Engineer: The target is a C-type lysozyme inhibitor domain-containing protein from Sphingomonadales, and the site spans several loops and neighbouring strands. The binder is an antibody Fv.

Target: MLAGCSGTDTADTSSNNQAEAPPVAMPPPIVASHTYRCVGGDVIYVDFLKDELSINVRQGSSGPSARLTAPAPDSTYAGNGMTLTVSGKDIDVREPGKPSRKCARA

Starting design: VH: QVQLVQSGAEVKKPGASVKVSCKAFGYILFSRAIHWVRQAPGQGLEWVGWIIPYNGASNYAQKFQGRVTMTRDTSISTAYMELSRLRSDDTAVYYCARVRGLFSGWGIWGQGTMVTVSS VL: DIQMTQSPSSVSASVGDRVTIACRASESIGNSLNWYQQRPGKAPQLLIYAASNLQSGVPSRFSGSGSGTDFTLTINSLQPEDFATYYCQQYFNAPLTFGGGTKLEIK

Predicted structure:
Amino acid sequence: MLAGCSGTDTADTSSNNQAEAPPVAMPPPIVASHTYRCVGGDVIYVDFLKDELSINVRQGSSGPSARLTAPAPDSTYAGNGMTLTVSGKDIDVREPGKPSRKCARA
Amino acid sequence: QVQLVQSGAEVKKPGASVKVSCKAFGYILFSRAIHWVRQAPGQGLEWVGWIIPYNGASNYAQKFQGRVTMTRDTSISTAYMELSRLRSDDTAVYYCARVRGLFSGWGIWGQGTMVTVSS
Amino acid sequence: DIQMTQSPSSVSASVGDRVTIACRASESIGNSLNWYQQRPGKAPQLLIYAASNLQSGVPSRFSGSGSGTDFTLTINSLQPEDFATYYCQQYFNAPLTFGGGTKLEIK
Repeated sequence: MLAGCSGTDTADTSSNNQAEAPPVAMPPPIVASHTYRCVGGDVIYVDFLKDELSINVRQGSSGPSARLTAPAPDSTYAGNGMTLTVSGKDIDVREPGKPSRKCARA
Repeated sequence: QVQLVQSGAEVKKPGASVKVSCKAFGYILFSRAIHWVRQAPGQGLEWVGWIIPYNGASNYAQKFQGRVTMTRDTSISTAYMELSRLRSDDTAVYYCARVRGLFSGWGIWGQGTMVTVSS
Repeated sequence: DIQMTQSPSSVSASVGDRVTIACRASESIGNSLNWYQQRPGKAPQLLIYAASNLQSGVPSRFSGSGSGTDFTLTINSLQPEDFATYYCQQYFNAPLTFGGGTKLEIK
């Protein structure tokens, strides 16, 4: 029985240090994920985060994820030399040394 | 179907504060940033700042820093803008606005709240 | 801050006319530009987002064009309800600045 019973494992009496500790800063939840097909055949995956200021962007299914941020909600996302602007069901993606790409939601 | 309804007109003396409310109506409405814009009589539109309902994060145009506070109460789907140390050039219509969906541009506007600051 | 310059500041026109309003950004904003219409005593209403996309319910006589720094709103075959003030707004970077407005008046 003890092993199940007396332990004090719950430490019925213990201070709630783990419960009191502030939550670890968690990334905001993803509220939408969309796939975009660009002129020229590129595929871009975008996760929109609940903070309205962040997205995660992957170019191709196996590419690295990059976090882009906006200076205000409902404005252009930027990071790692890339900008991404949402326009309804499309995005406009700009990168150094490349013409802008319009990509349509799949 | 989605509406932003603002509190009524206010008349204030210089040095006072005003708190304008912006309540969202309809299904699942208080989920996106609320932007605040003002328009002095006969003048153009001037951005004041924004608040994000999810976490209460806000940011203000530099000319309002230290005088404006934006808050929200998610339990009643309401955003607030409070402007302190009022002066006569704060006389304006104050609007709240938000996007309708993921579209860019603010497709949903409150009706406006006239704030008049006079002796 | 990105400054938005509209021209002209006002224009007089007749019903049936074609009107063009220009908006210039002080630096490139890609296509991150909105157009709003404001009738006297009313809140602004979104006409166009992302430079060229008509908002749902906006008549097809409205169109937008441009990218980078130079943008145009065109109204074909002006109607009585189109006499209003028009604002551009950039959303490329904070602060989200507006043009000074173009007042469209009946001739």

Analyst: H: and L: mark the antibody's heavy and light chains, unprefixed residues are the target's, and numbering is sequential along each chain. All structures and binding changes here come from computed predictions of each mutant's interface, not from measurement.

Engineer: I'm deciding whether to order H:R32->N. Does it bind better or worse than the start?

Analyst: Worse; predicted binding drops. This CDR-H1 arginine forms salt bridges with E52 and D74. Asparagine still hydrogen bonds to E52 but has no charge to complement those acids. The pose shifts, and H:H35 loses P73 and D74.

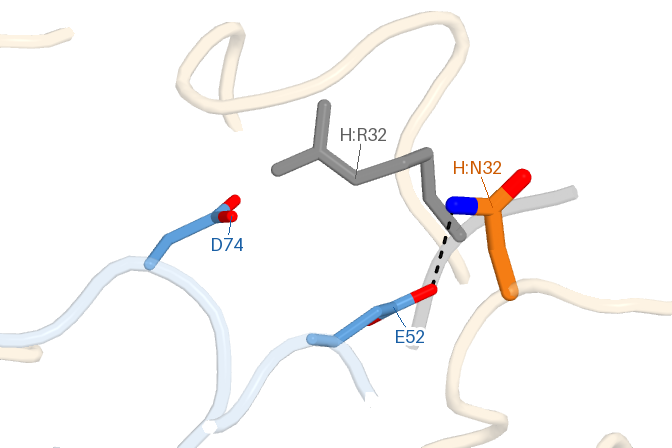
H:R32->N beside E52 and D74, with the old side chain gray, the new one orange and target residues blue. The close-ups each come from a single predicted structure, whose polar contacts are dashed; the text follows the consensus of the predictions, so the two can differ.

Engineer: I'm tempted to drop H:R32->G. Would I miss a better binder?

Analyst: No, drop it; predicted binding declines sharply. Glycine offers only a backbone hydrogen bond to E52. Together, these mutants suggest that this acidic patch favors a positive side chain.

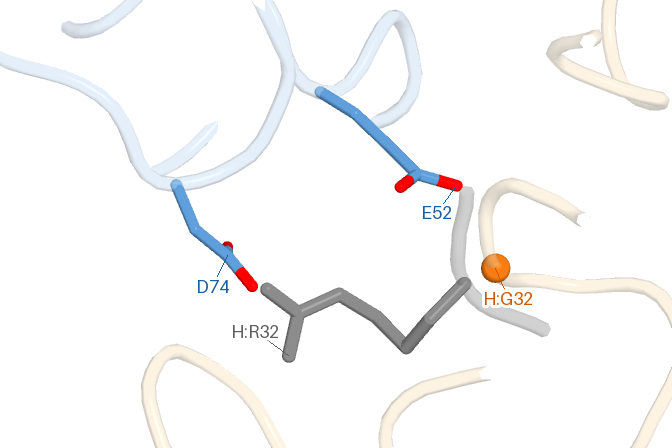
H:R32->G beside E52 and D74.

Engineer: Is H:I52->W with L:Y49->N worth synthesizing for tighter binding?

Analyst: No, it is predicted to bind far worse. The CDR-H2 isoleucine lies against E52, L53 and P73, and the framework tyrosine against S87. The mutant cannot be placed reliably, so its contacts are unknown, and neither substitution can be blamed alone.

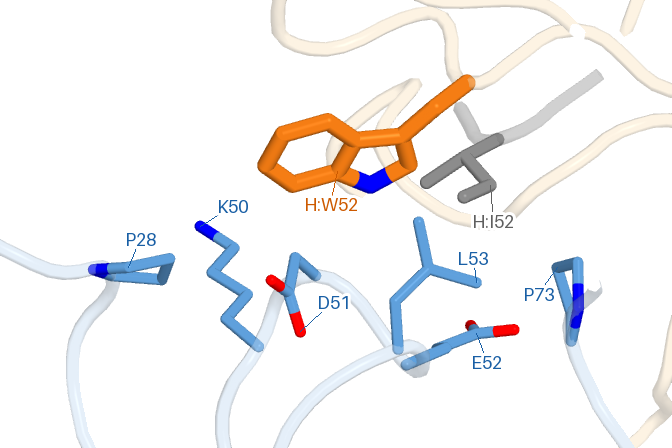
H:I52->W among D51, E52, L53 and P73.

Engineer: Is H:A33->N harmful or helpful to the complex?

Analyst: Very harmful, by prediction. This CDR-H1 alanine touches P73 while its backbone hydrogen bonds to E52. Asparagine may be too large there, though there is no dependable pose to confirm that.

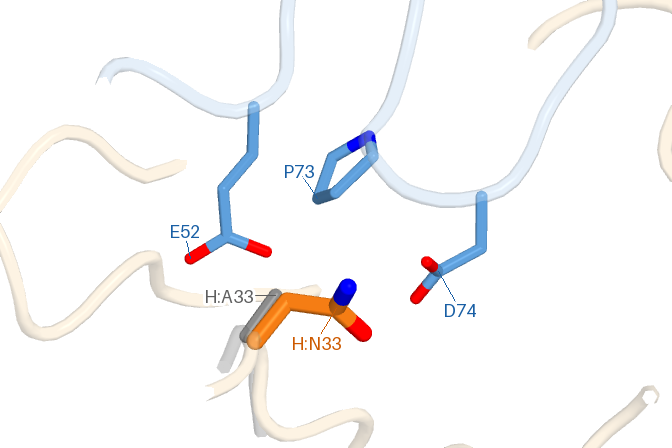
H:A33->N laid onto the earlier pose, near E52, P73 and D74.

Engineer: Does H:V99->P with L:Y91->L bind better or worse than the running best?

Analyst: Better; predicted binding improves, and both substitutions carry forward. In CDR-H3, proline touches D74 as valine does. In CDR-L3, leucine trades the tyrosine's contacts with S75 and T85 for D74, keeping the backbone hydrogen bond with T76. The pose shifts, and H:W106 gains a hydrogen bond to D74. Closer engagement of that aspartate may explain the gain, but the credit cannot be divided.

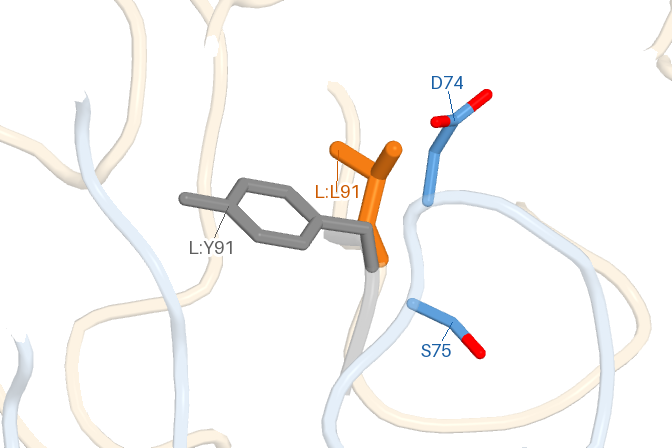
L:Y91->L near D74 and S75, with the old binder laid onto the new pose.

Engineer: Would dropping H:F103->R mean missing a better binder?

Analyst: No, predicted binding is about the same. In the running best, this CDR-H3 phenylalanine rests against H34, F48, V86 and G88, with a backbone hydrogen bond to G88. Arginine only grazes D74 and G88, so the ring seems dispensable.

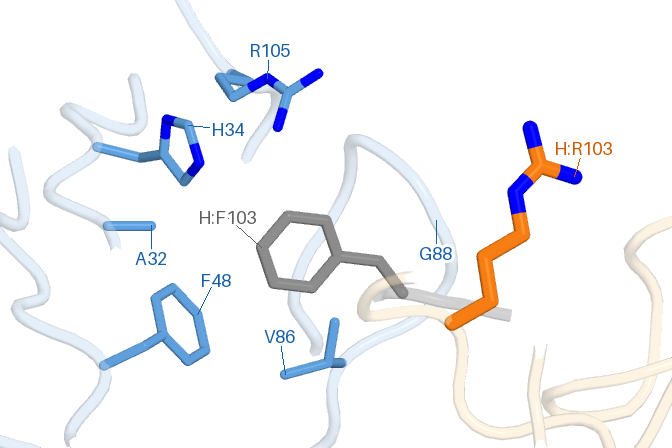
H:F103->R near H34, F48, V86 and G88.

Engineer: Is L:L91->Q worth making?

Analyst: No, it is expected to bind worse. Glutamine still touches D74, but the backbone bond with T76 goes, and in the shifted pose H:H35 loses P73 and D74. A more hydrophobic side chain, like leucine or tyrosine, may seat this loop better.

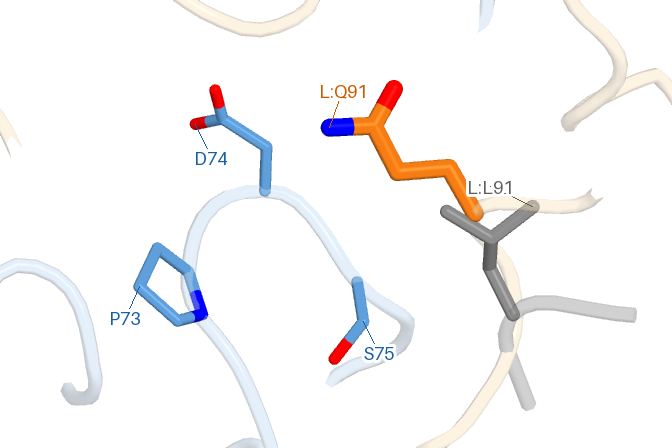
L:L91->Q beside P73, D74 and S75.

Engineer: Does L:S32->Q help or harm?

Analyst: It harms predicted binding. The CDR-L1 serine hydrogen bonds to T76. Glutamine does too, while also bonding to the backbone of D74 and T76 and touching S75 and T85. However, the pose shifts and H:H35 again loses its contacts, which may outweigh those local gains.

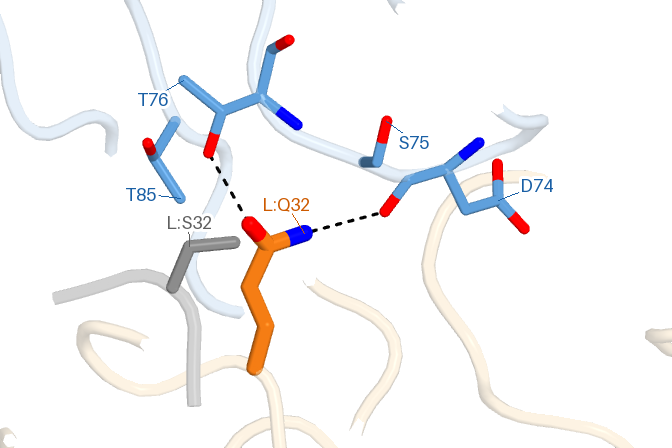
L:S32->Q with D74, S75, T76 and T85.

Engineer: If I order H:Y54->F, should I expect better or worse binding?

Analyst: Neither; the prediction is about the same. Both rings lie against K50 from CDR-H2, so the tyrosine hydroxyl appears to add little.

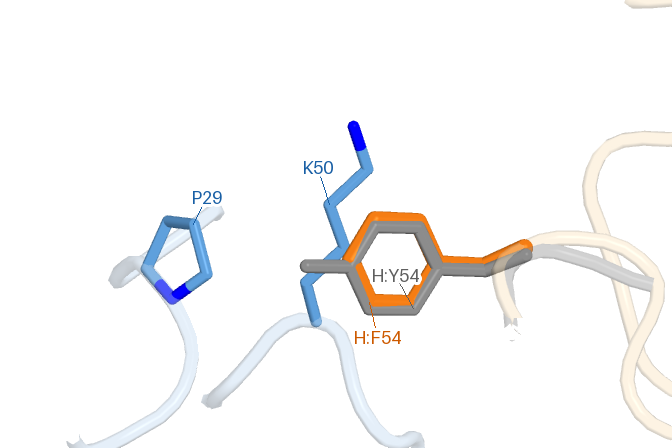
H:Y54->F near P29 and K50.

Engineer: I'm tempted to leave out L:G30->W. Would that cost me a better binder?

Analyst: No, leave it out; modelled binding declines. The CDR-L1 glycine hardly reaches R94, whereas tryptophan leans on it. But L:N31 loses D92, H:I52 loses E52, and H:H35 loses its hydrogen bond to the P73 backbone. The added bulk seems to disturb the wider fit.

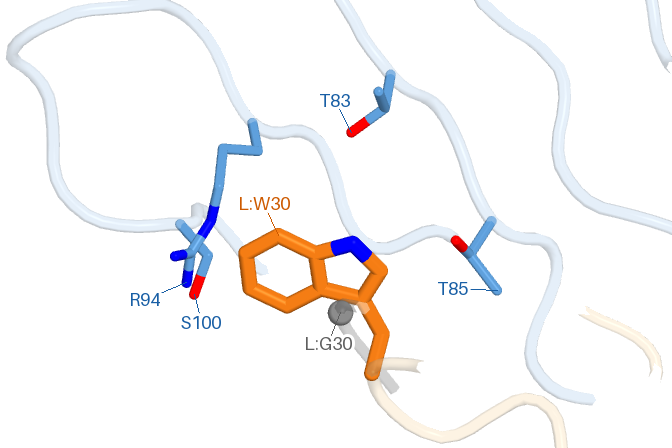
L:G30->W near T83, T85 and R94.

Engineer: Is H:A57->K worth synthesizing?

Analyst: No, it is predicted to bind worse. This CDR-H2 alanine has no consistent target contact. Lysine reaches L53, but the pose moves and H:H35 parts from P73 and D74, apparently a poor exchange.

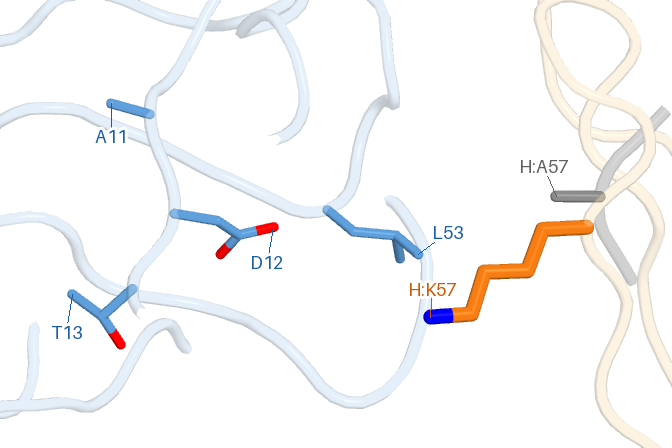
H:A57->K with A11, D12, T13 and L53.

Engineer: Is H:I52->L harmful or helpful?

Analyst: Helpful in the prediction, and it joins the running best. Isoleucine touches E52, L53 and P73, while leucine settles against D51 and E52, and H:R32 gains close contact with E52. The side chains are the same size, so moving the branch farther from the backbone probably suits this loop's shape.

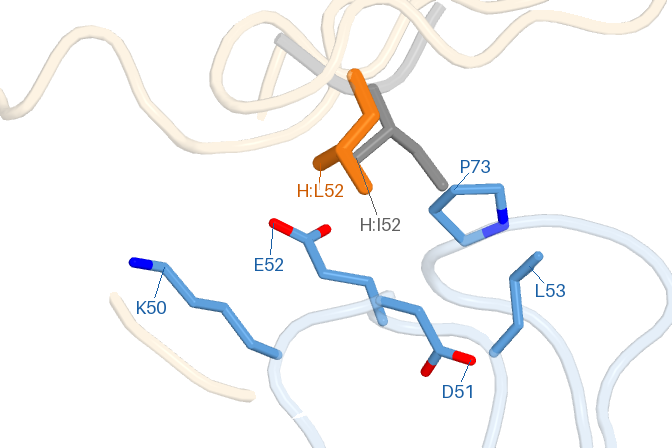
H:I52->L among D51, E52, L53 and P73.

Engineer: Does H:Y54->L bind better or worse than the running best?

Analyst: Worse; computed binding drops. Leucine still touches K50, so the contacts don't explain it. Since phenylalanine is tolerated, a flat ring may fit better along the lysine's hydrocarbon chain.

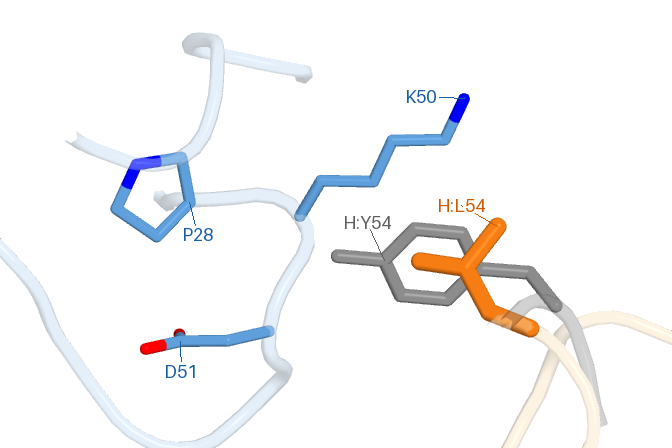
H:Y54->L near P28, K50 and D51.

Engineer: Would I miss a better binder by skipping L:N93->G?

Analyst: No, it is expected to bind about the same. Either residue only brushes P71, so this CDR-L3 side chain seems to contribute little.

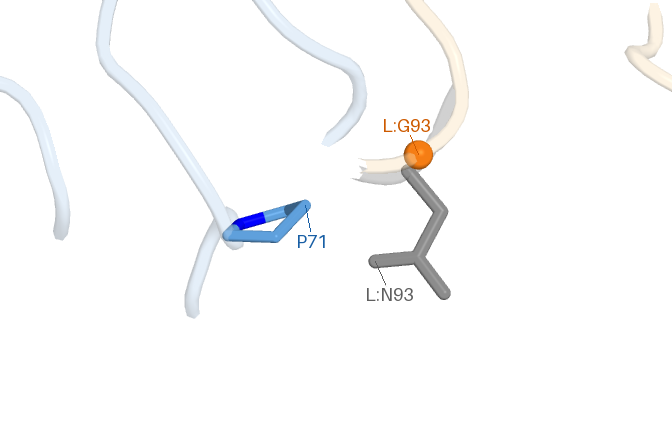
L:N93->G beside P71.

Engineer: Is H:P99->W worth making for tighter binding?

Analyst: Probably not; predicted binding looks unchanged. Tryptophan scarcely meets D74, unlike proline, and both H:R32 and H:W106 lose their bonds to that aspartate. New light-chain contacts with S75, S87 and G88 may compensate.

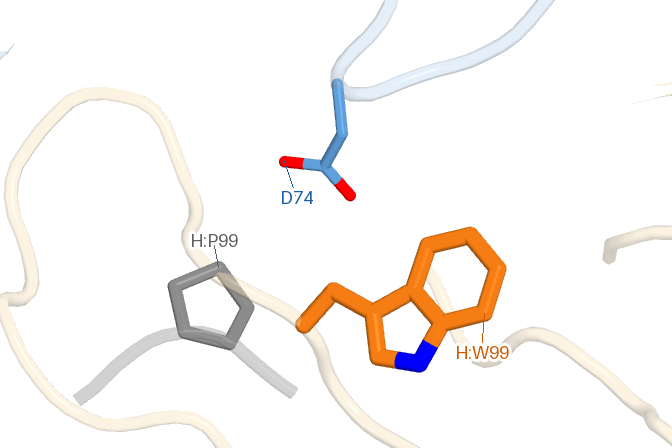
H:P99->W beside D74.

Engineer: Does H:F103->G harm or help the complex?

Analyst: It helps predicted binding and enters the running best. Glycine gives up the ring's contacts with F48, V86 and G88 but keeps the backbone hydrogen bond with G88. Neighbouring H:L102 now reaches V86, although H:R32 loses its salt bridge to D74. Removing the side chain may give the leucine room that neither phenylalanine nor arginine allows.

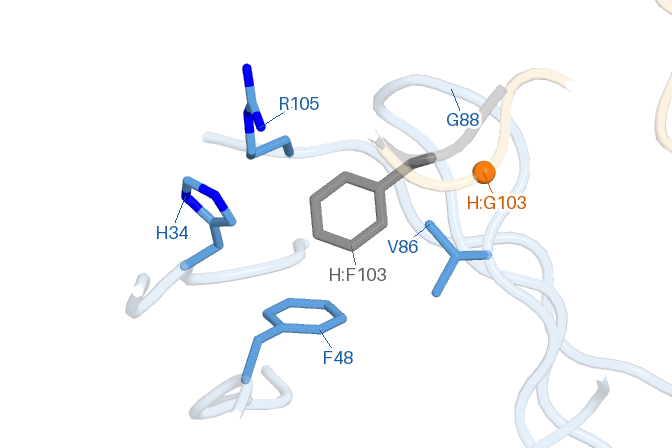
H:F103->G near F48, V86 and G88.

Engineer: I'm considering ordering L:F92->M. Is it better or worse?

Analyst: Neither; modelled binding is about the same. The CDR-L3 phenylalanine touches T76 and T83, and methionine keeps only T76. The T83 contact appears expendable.

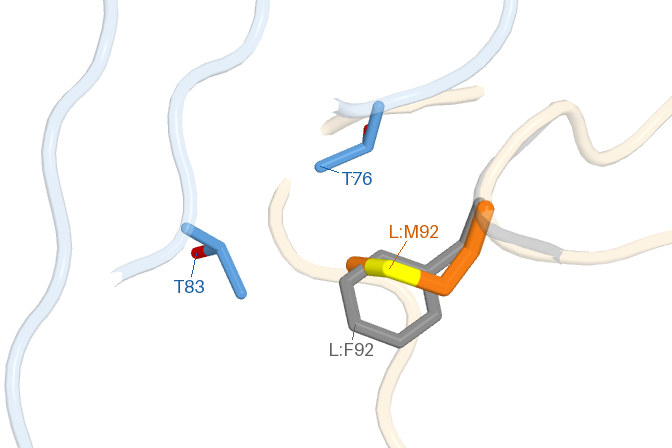
L:F92->M beside T76 and T83.

Engineer: If I drop the mutant combining H:A33->H and H:L102->I, do I miss a better binder?

Analyst: No, drop it; predicted binding declines. Histidine keeps the alanine's contacts and adds hydrogen bonds to E52 and D74, while isoleucine keeps F48 but loses V86. Crowding in CDR-H1 or the lost hydrophobic contact could be responsible, but the effects aren't separated.

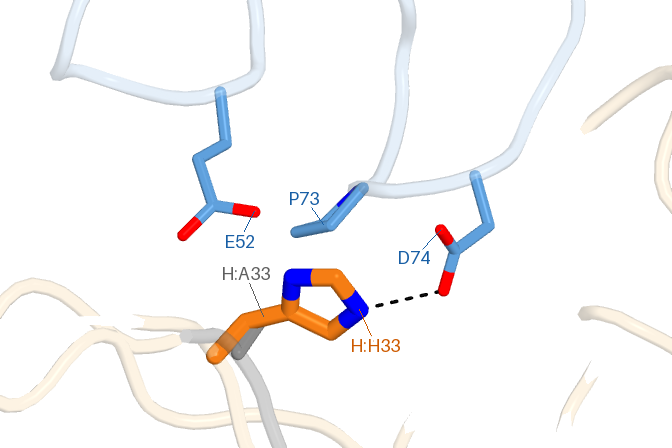
H:A33->H with E52, P73 and D74.

Engineer: Which design is best overall?

Analyst: The one carrying H:I52->L, H:V99->P, H:F103->G and L:Y91->L. It is predicted to bind far better than the start, with a confidently modelled interface.

Final design: VH: QVQLVQSGAEVKKPGASVKVSCKAFGYILFSRAIHWVRQAPGQGLEWVGWILPYNGASNYAQKFQGRVTMTRDTSISTAYMELSRLRSDDTAVYYCARPRGLGSGWGIWGQGTMVTVSS VL: DIQMTQSPSSVSASVGDRVTIACRASESIGNSLNWYQQRPGKAPQLLIYAASNLQSGVPSRFSGSGSGTDFTLTINSLQPEDFATYYCQQLFNAPLTFGGGTKLEIK

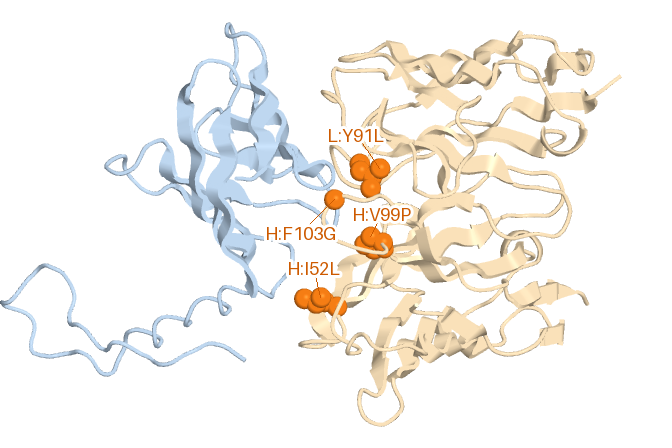
The final complex, with the target pale blue, the binder pale orange and side chains that differ from the start as orange spheres.

Engineer: What does this target want from a binder?

Analyst: The predictions favor a close fit around the loops bearing E52 and D74. At E52, that means arginine at H:32, a small alanine at H:33 and leucine at H:52, with an aromatic ring at H:54 against nearby K50. D74 takes hydrogen bonds from H:H35 and H:W106 and is flanked by H:P99 and L:L91, while H:W50 covers L53, A72 and P73. T76 suits serine at L:32 and a backbone bond from L:91. On the strands, the predictions favor H:L102 against F48 and V86, with glycine at H:103 bonding to the adjoining G88.

They disfavor removing the charge at H:32, losing the ring at H:54 or putting glutamine at L:91. They also disfavor the larger side chains tried at L:30, L:32 and H:57, each of which gains local contact while H:H35 loses some or all of its hold on P73 and D74.